A nanobody against a loop-built, basic and greasy site on a type VI secretion protein

The target is a zinc-binding protein involved in type VI secretion, from Aquitalea, and the binder is a nanobody. The site poses a mixed chemical problem. It is built almost entirely from loops, and it sets greasy side chains beside lysine, arginine, serine and histidine. A binder has to bury apolar surface here while still satisfying polar and positively charged neighbours. Structures and effects alike are computed: each effect comes from comparing a structure prediction model's interface scores for a variant and its parent, with nothing measured. Whether any of these designs really binds is unknown.

Target sequence: MKRLIAVDGDKTTAGGTVHASGPGLIHGKKMAYENDPVSCPACGSTGQIICVGERHRLLSHGKRIALQDDECNCRCQPKPRLVVVGHANAHG
Starting binder sequence: QVQLQESGGGLVQAGGSLRLSCAASGSSFEYREDGWYRQAPGKQRELLASITDDGTTYYADSVKDRFTISRDNAKNTVYLQINSLKPEDTAVYYCNSLVIDSSGGAEEYWGQGTQVTVSS

Here is the predicted structure of the unmutated complex.
Amino acid sequence: MKRLIAVDGDKTTAGGTVHASGPGLIHGKKMAYENDPVSCPACGSTGQIICVGERHRLLSHGKRIALQDDECNCRCQPKPRLVVVGHANAHG
Amino acid sequence: QVQLQESGGGLVQAGGSLRLSCAASGSSFEYREDGWYRQAPGKQRELLASITDDGTTYYADSVKDRFTISRDNAKNTVYLQINSLKPEDTAVYYCNSLVIDSSGGAEEYWGQGTQVTVSS
Repeated sequence: MKRLIAVDGDKTTAGGTVHASGPGLIHGKKMAYENDPVSCPACGSTGQIICVGERHRLLSHGKRIALQDDECNCRCQPKPRLVVVGHANAHG
Repeated sequence: QVQLQESGGGLVQAGGSLRLSCAASGSSFEYREDGWYRQAPGKQRELLASITDDGTTYYADSVKDRFTISRDNAKNTVYLQINSLKPEDTAVYYCNSLVIDSSGGAEEYWGQGTQVTVSS
């Protein structure tokens, strides 16, 4: 099944927030990539996205795109996972 | 579904050029980035160049001055012009599409590959 692409503003299981770098855009939001920062209020640290799991290469502009269930490497244990809700809501 | 078919590979002398083609078919998507990869024996597959449907391009540093990616939207075909070829460019070259659908689902598709052999 397809994993959903993470974008700017997506959350983690620990309430963290993805700060996507781009350069890719979808519906006007920056696409998130491997190593993008994730602020995490639960542990008070800023982590970075770690791409995990079985996956195709999925590169955009030479960098791996971030997907649902990728990890946040912050001080939390266990590492939080990215939560992506999809793009069906056009105006949110 | 996206189907990809490469062509244009072959044997070429060092210093020469080839133009690779990737004909694509399939459904429309919210985001599409087509690209070219290569894999030499014993090495990992590497991304060389890509182009989005709005025409934005990316090149790996190793090839950026010698390779040019382009798209003919009328033919739904992506090209890779490869110039000043060296024996170390010998590899199987693959066309690839990264697509993201309206729900945000990400997927990639691959062609079967075309061999490029550069003789010294």

Binder residues are numbered sequentially along the chain, not by an antibody scheme. In the starting model, the binder's first CDR places E30, Y31 and E33 over target residues I26, H27, M31, S60 and H61. Y58 in the second CDR covers H61 and G62. The third CDR brings L98 to L58 and S60, and I100 to I5, I26 and M31, while D101 and E107 form salt bridges with K2. The backbones of S103, G104 and A106 pair with those of H87, I5 and R3. Each step below changes the parent sequence, meaning the best design so far, and a variant replaces the parent only if it is predicted to be better.

The first step pairs E33H in CDR1 with S103Y in CDR3. In the parent sequence, the E33 side chain hydrogen-bonds to target S60 and to the backbone of H61, and S103 pairs backbone to backbone with H87. E33H with S103Y, predicted effect: strongly unfavorable for binding. The parent sequence stays. The model no longer places the binder reliably, so there are no new contacts to read. Histidine lacks glutamate's negative charge, which may matter beside S60, but the two mutations cannot be separated.

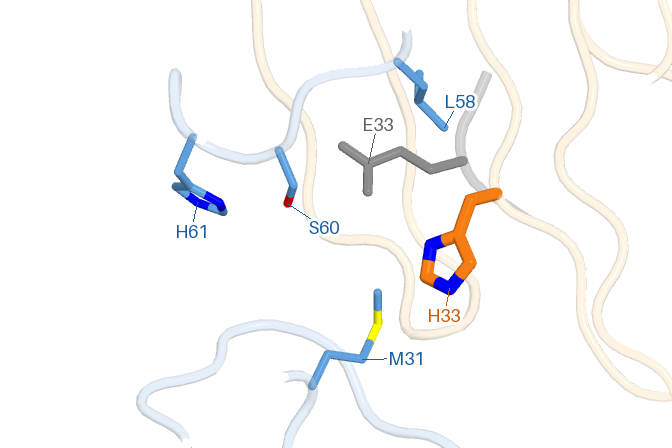
Close-up of E33H, with the old side chain in gray, the new one in orange and target residues M31, L58, S60 and H61 in blue. Only one of the repeated predictions is pictured each time, with dashes for its possible hydrogen bonds; the text goes by what most predictions agree on, which may be fewer bonds.

The next step joins L98D and S103R, both in CDR3. L98 rests against target L58 and S60, and S103 again supplies the backbone pairing with H87. It is through L98D and S103R that the binder is modified, and its predicted affinity for the target falls sharply. The parent sequence is kept. D98 does find partners, including a salt bridge with R57 and hydrogen bonds to the backbone of R57 and L58, while R103 only grazes L4 and H91. The whole pose shifts, and Y31 loses M31 and S60. A plausible reading is that a new salt bridge does not repay the loss of a greasy side chain, though S103R may share the blame.

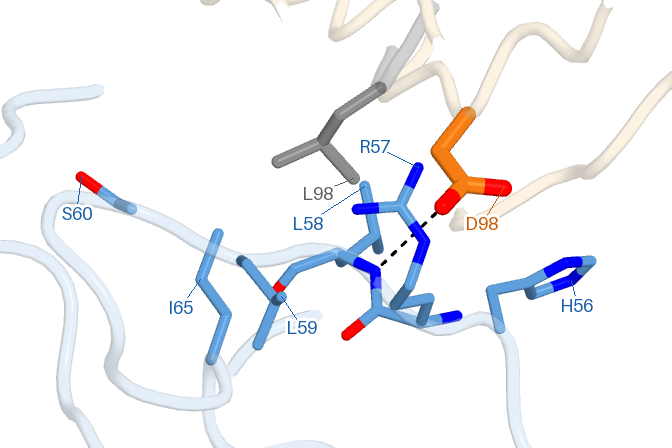
Close-up of L98D, with target residues H56, R57, L58, L59, S60 and I65.

E33D and G105R come together in the following step. E33 holds S60 and the H61 backbone as before, while G105, in CDR3, lies lightly against target K2, R3 and L4. E33D with G105R, binder against the target: by prediction, a large regression from the parent sequence, which therefore carries on. The modelled placement is too uncertain to show what either new residue touches. Aspartate keeps the charge but is shorter than glutamate, and arginine brings positive charge towards K2 and R3. Either could contribute, and this step does not say which.

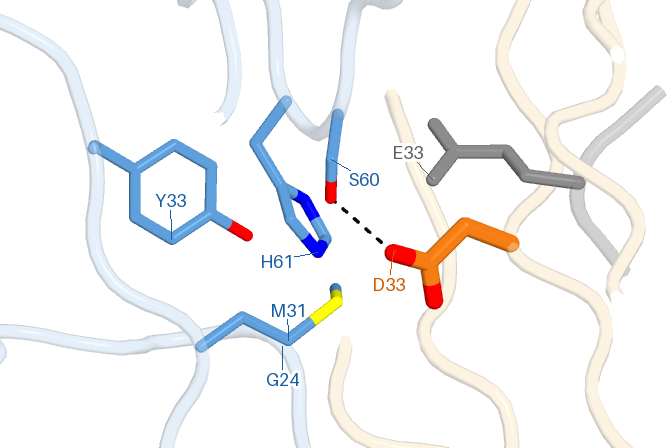
Close-up of E33D, with target residues G24, M31, Y33, S60 and H61.

Y58A is a single mutation in CDR2. The Y58 ring covers target H61 and G62. Under the Y58A variant, interaction with the target is predicted to be strongly disfavoured, and the parent sequence remains in place. A58 only brushes H61. The disturbance also spreads: E30 loses I26, Y31 loses its hydrogen bond to S60, and L98 loses L58. The likely cause is the missing aromatic ring, since alanine is too small to cover the same surface.

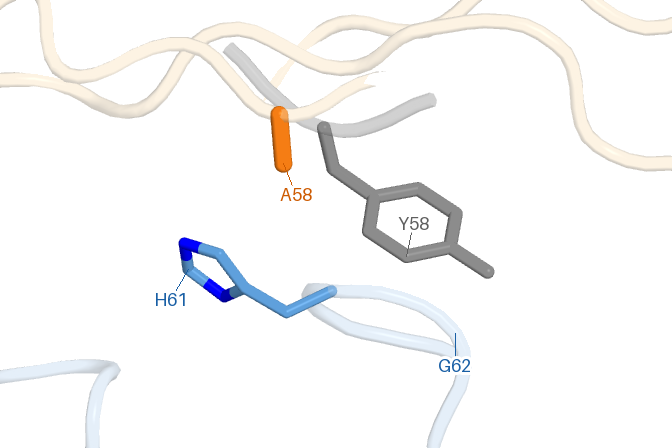
Close-up of Y58A, with target residues H61 and G62.

The next pair is E33P in CDR1 and S102T in CDR3. E33 makes its usual hydrogen bonds to S60 and the H61 backbone, and S102 sits at the edge of target H27, H87 and A88. The affinity of the binder for the target following E33P and S102T, with the parent sequence as reference, is predicted to decrease by a wide margin. Neither mutation is carried forward. The model settles on no dependable arrangement. Proline's side chain cannot hydrogen-bond at all, which is a likely part of the problem, although S102T is not tested separately here.

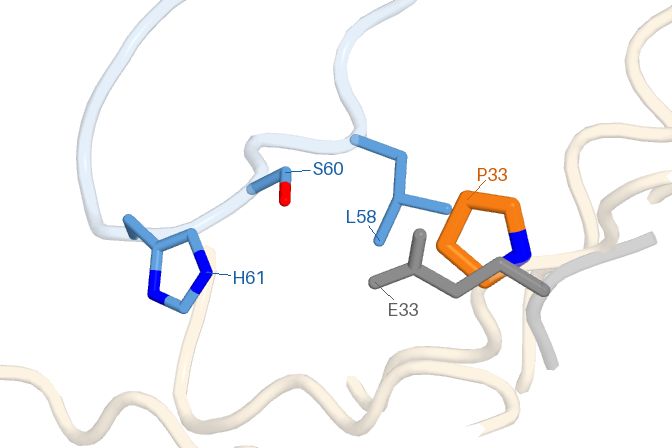
Close-up of E33P, with target residues L58, S60 and H61.

I100T changes one residue in CDR3. I100 fills a greasy pocket lined by target I5, I26 and M31. The I100T variant is predicted to bind the target worse, a plain loss rather than a collapse, and the parent sequence stands. T100 still touches I5 but gives up I26 and M31. Nearby, E30 also loses I26, while A106 gains contact with I5. Threonine is smaller and more polar than isoleucine, so it probably fills this apolar pocket less well.

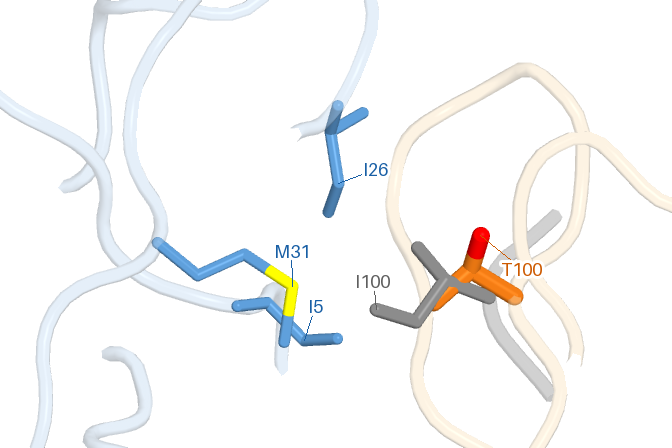
Close-up of I100T, with target residues I5, I26 and M31.

A106D is another single CDR3 mutation. A106 pairs with target R3 through backbone atoms on both sides, so its small side chain is not the source of that bond. A106D, predicted effect: strongly unfavorable for binding. The parent sequence is unchanged. No trustworthy pose emerges, so the fate of the R3 pairing is unknown. The inference is that a larger, charged side chain is poorly tolerated here, even with basic K2 and R3 close by.

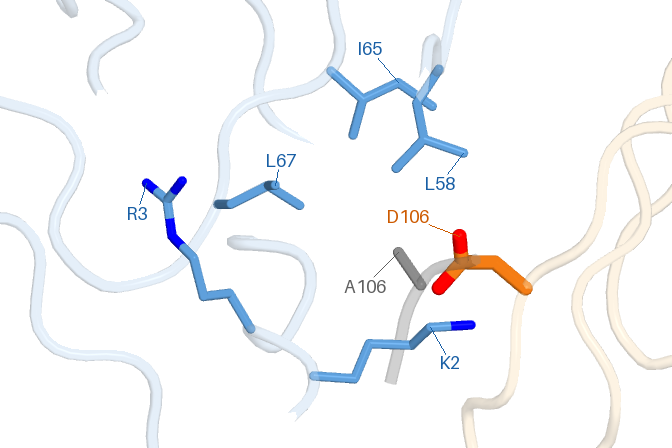
Close-up of A106D, with target residues K2, R3, L58, I65 and L67.

E33N arrives with D101Q. E33 bonds to S60 and the H61 backbone, and D101, in CDR3, forms a salt bridge with target K2. It is through E33N and D101Q that the binder is modified, and its predicted affinity for the target falls heavily. The parent sequence is retained. The interface cannot be modelled with confidence. Both mutations swap a negatively charged side chain for a neutral amide, a poor exchange near K2 in particular, but their separate costs remain unknown.

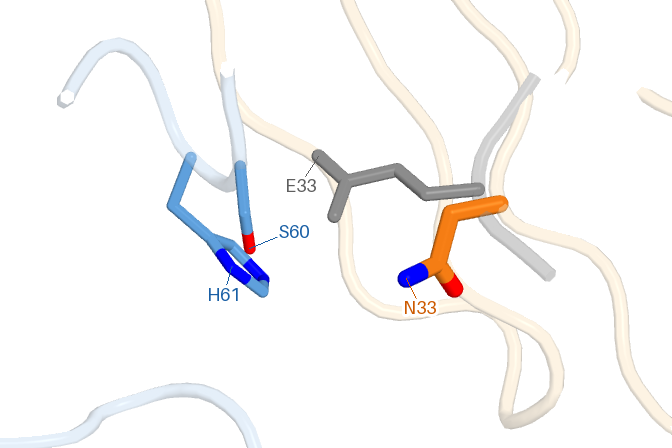
Close-up of E33N, with the variant laid onto the earlier design's pose and target residues S60 and H61 drawn.

Y31E tests the middle of CDR1 alone. Y31 lies against target M31 and hydrogen-bonds to S60, combining greasy and polar contact in one side chain. Y31E, binder against the target: by prediction, a large regression from the parent sequence, which is kept. The binder's position becomes unclear in the model, leaving no replacement contacts to describe. Glutamate can still hydrogen-bond, but it has no aromatic ring to set against M31, and that is the likeliest reason.

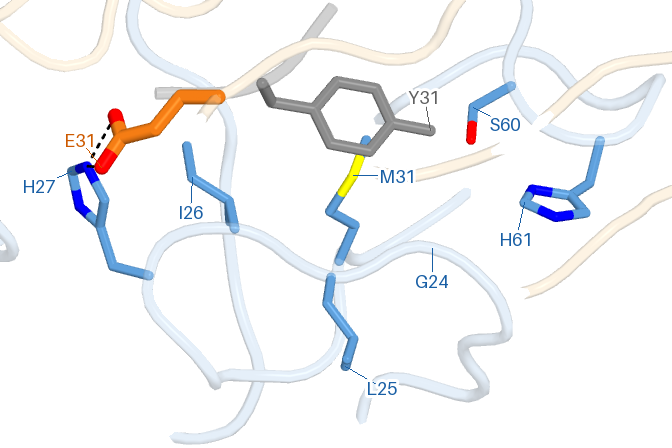
Close-up of Y31E, with target residues G24, L25, I26, H27, M31, S60 and H61.

The same position changes again in Y31Q, now with G104L in CDR3. Y31 touches M31 and S60, and G104 pairs backbone to backbone with target I5. Under the variant carrying Y31Q and G104L, interaction with the target is predicted to be strongly disfavoured. The parent sequence goes on unaltered. Once more the model gives no interface worth interpreting. Glutamine lacks the ring, and leucine adds bulk where glycine has no side chain. Both are reasonable suspects, and the pair does not separate them.

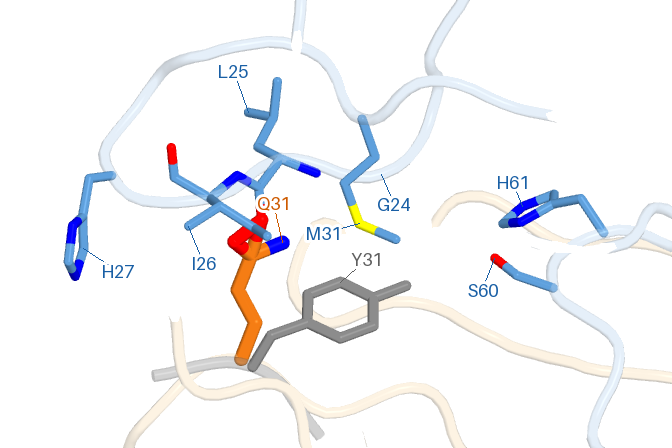
Close-up of Y31Q, with target residues G24, L25, I26, H27, M31, S60 and H61.

I100R and G104I are combined next. I100 occupies the pocket of I5, I26 and M31, while G104 holds the backbone of I5. The affinity of the binder for the target following I100R and G104I, with the parent sequence as reference, is predicted to decrease greatly. Both mutations are dropped. The placement is again unreliable. Arginine would bring charge into a greasy pocket and isoleucine would add bulk beside it, so either change could be at fault.

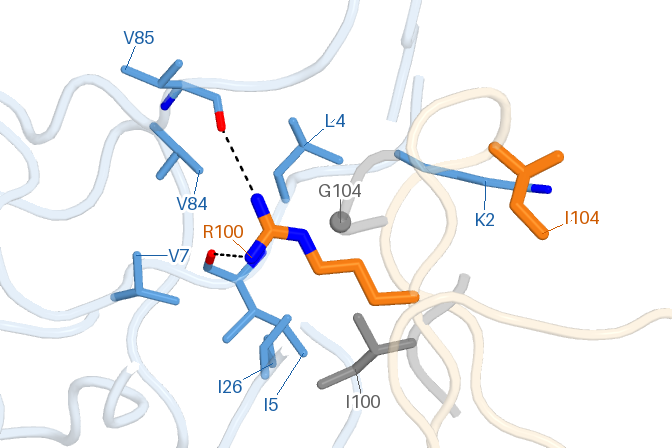
Close-up of I100R and G104I, with target residues K2, L4, I5, V7, I26, V84 and V85.

G104D changes that glycine by itself. Its contribution in the parent sequence is the backbone pairing with target I5. The G104D variant is predicted to bind the target much worse, and the parent sequence persists. The model does not show whether the I5 pairing survives. With no second mutation to share the cost, the result suggests that position 104 has little room for a side chain.

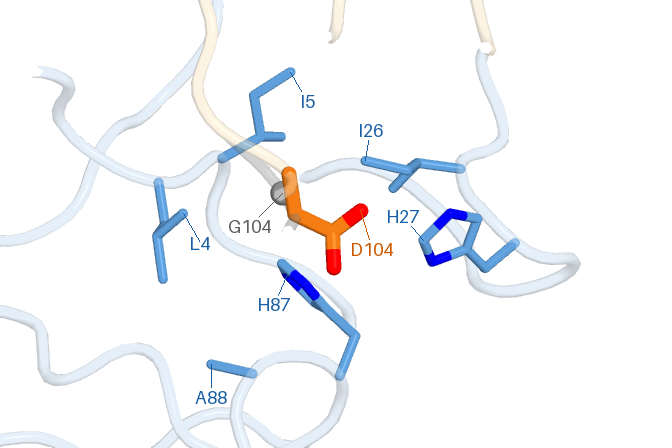
Close-up of G104D, with target residues L4, I5, I26, H27, H87 and A88.

G105I and E107D change two nearby CDR3 positions. G105 only skims K2, R3 and L4, whereas E107 lies against K2 and forms a salt bridge with it. G105I with E107D, predicted effect: favorable for binding. Both mutations enter the parent sequence. I105 now packs against K2 and L4. D107 has no steady partner, and D101 loses its own salt bridge with K2, yet Y31 gains a hydrogen bond to H61 and the framework residue Y37 reaches L58 and the L59 backbone. The added greasy contact from I105 may outweigh the lost charge pairing, but the pair leaves the credit shared.

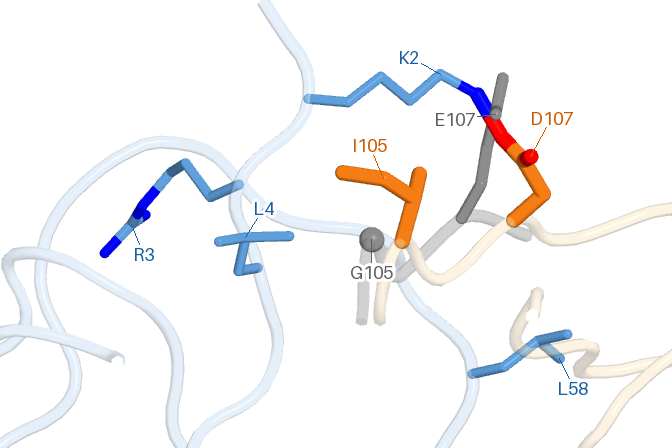
Close-up of G105I and E107D, with target residues K2, R3, L4 and L58.

S102L acts on this new parent sequence. S102 barely meets target H27. It is through S102L that the binder is modified, and its predicted affinity for the target holds about steady. The mutation is not carried forward. L102 finds no lasting contact. A106 gains a backbone pairing with R3, while Y37 loses L58 and the L59 backbone, and N96 loses L58. A residue at the margin of the interface probably has little to give or lose, even when it becomes larger and greasier.

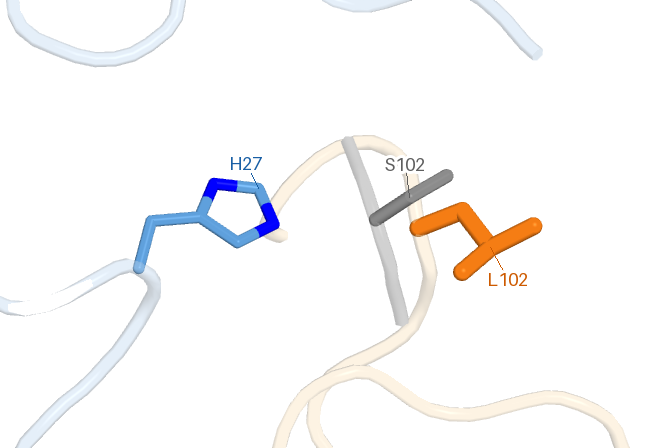
Close-up of S102L, with target residue H27.

L98I exchanges one greasy CDR3 residue for another of the same size. L98 packs against L58 and S60. L98I, binder against the target: by prediction, a plain regression from the parent sequence, which stays in use. I98 keeps L58 and trades S60 for L59. Elsewhere, Y31 loses H61, and Y37 loses both L58 and the L59 backbone. Since size and greasiness are nearly unchanged, the different branching of the side chain is the likely cause, so shape appears to count here.

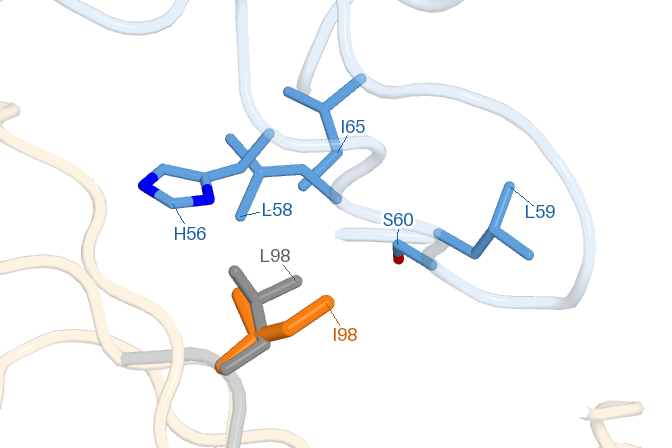
Close-up of L98I, with target residues H56, L58, L59, S60 and I65.

Y31L is paired with S103A. Y31 now contacts M31 and hydrogen-bonds to both S60 and H61, while S103 only skirts L4 and H87. Under the variant carrying Y31L and S103A, interaction with the target is predicted to be strongly disfavoured. The parent sequence is not replaced. L31 merely grazes L25 and I26, and A103 merely grazes L4. E108 also loses H56 and its hydrogen bonds to the backbone of R57 and L58. Leucine is greasy but has neither ring nor hydroxyl, which probably explains much of the loss, though S103A is not excluded.

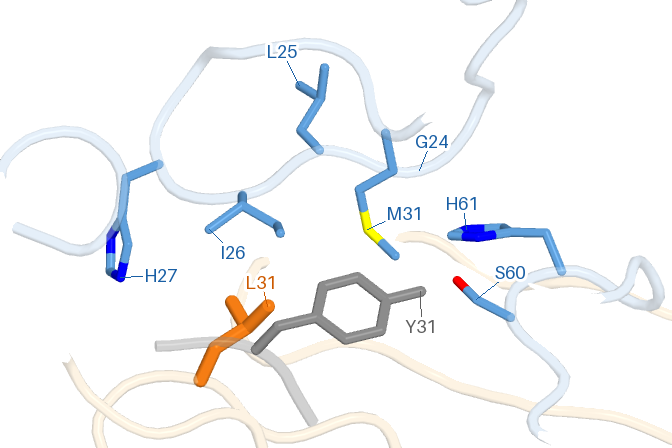
Close-up of Y31L, with target residues G24, L25, I26, H27, M31, S60 and H61.

E33D returns, this time alone. E33 bonds to S60 and to the backbone of H61. The affinity of the binder for the target following E33D, with the parent sequence as reference, is predicted to decrease by a large amount, so glutamate stays. This time the contacts can be read: D33 keeps S60 but loses the H61 backbone. E30 also gives up I26 and H27. Because the charge is unchanged, the shorter reach of aspartate is the likely reason.

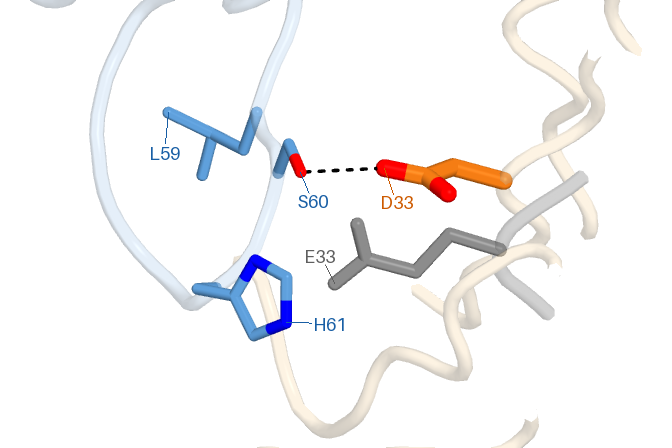
Close-up of E33D, with target residues L59, S60 and H61.

T52V is a single mutation in CDR2. T52 barely touches target H61. The T52V variant is predicted to bind the target better, and it becomes the parent sequence. V52 touches H61 just as lightly. Other changes are mixed: Y37 gains R57 but loses L58 and the L59 backbone, Y31 loses its bond to H61, and A106 gains the backbone pairing with R3. Valine is close to threonine in size but less polar. The contacts do not clearly explain the gain.

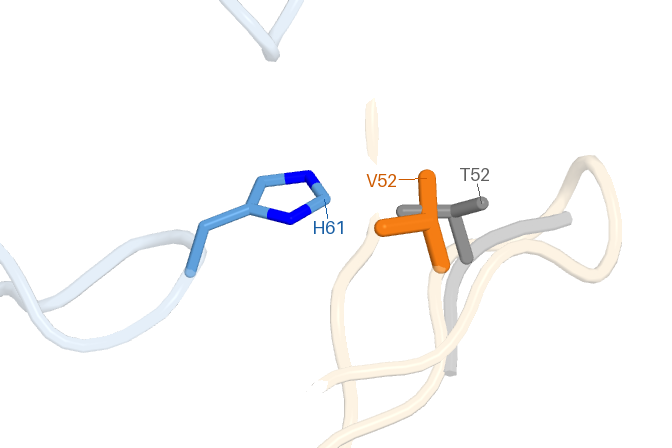
Close-up of T52V, with target residue H61.

The best design overall is this last variant, which carries G105I, E107D and T52V. It is predicted to be far better than the starting design, and its modelled interface is confident. The anchors E30, Y31, E33, Y58 and I100 keep their original contacts. I105 lies against K2, D107 now forms a salt bridge with R3, and Y37 contacts R57 and L59.

Final binder sequence: QVQLQESGGGLVQAGGSLRLSCAASGSSFEYREDGWYRQAPGKQRELLASIVDDGTTYYADSVKDRFTISRDNAKNTVYLQINSLKPEDTAVYYCNSLVIDSSGIADEYWGQGTQVTVSS

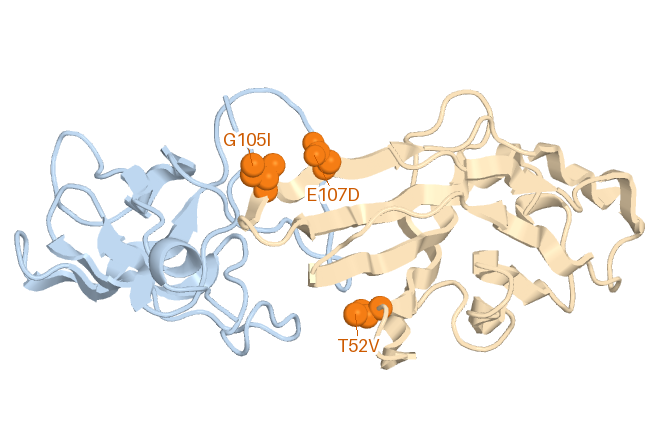
The whole final complex, with the target in pale blue, the binder in pale orange and the side chains that differ from the start as orange spheres.

For this target, the predictions favor leaving the CDR1 anchors alone. Position 33 wants glutamate, with both its charge and its length: aspartate alone is costly, and histidine, asparagine and proline all fail in company with other mutations. Position 31 wants tyrosine, which offers a ring to M31 and a hydroxyl among polar neighbours. Glutamate fails there alone, and glutamine and leucine fail in pairs. Position 58 wants a broad aromatic side chain over H61 and G62, since alanine leaves that surface largely uncovered.

In CDR3, the predictions favor greasy side chains of the right shape. Isoleucine suits position 100, in the pocket of I5, I26 and M31, and leucine suits position 98, where even isoleucine is worse. Position 104 favors glycine and position 106 favors alanine, both of which meet the target through their backbones, so added bulk or charge is best avoided. Isoleucine at 105 with aspartate at 107 is favored as a pair, with no verdict on either alone. Valine at 52 is favored by itself, for reasons the contacts leave open. Position 102 appears tolerant of leucine, while positions 101 and 103 were changed only alongside other mutations and remain unsettled.

The broader lesson is that this site wants well-shaped apolar contact framed by precisely placed polar groups. Basic residues nearby do not make every added negative charge welcome: aspartate at 106 is predicted to be harmful, and so is aspartate at 98 when paired with S103R, despite its salt bridge with R57.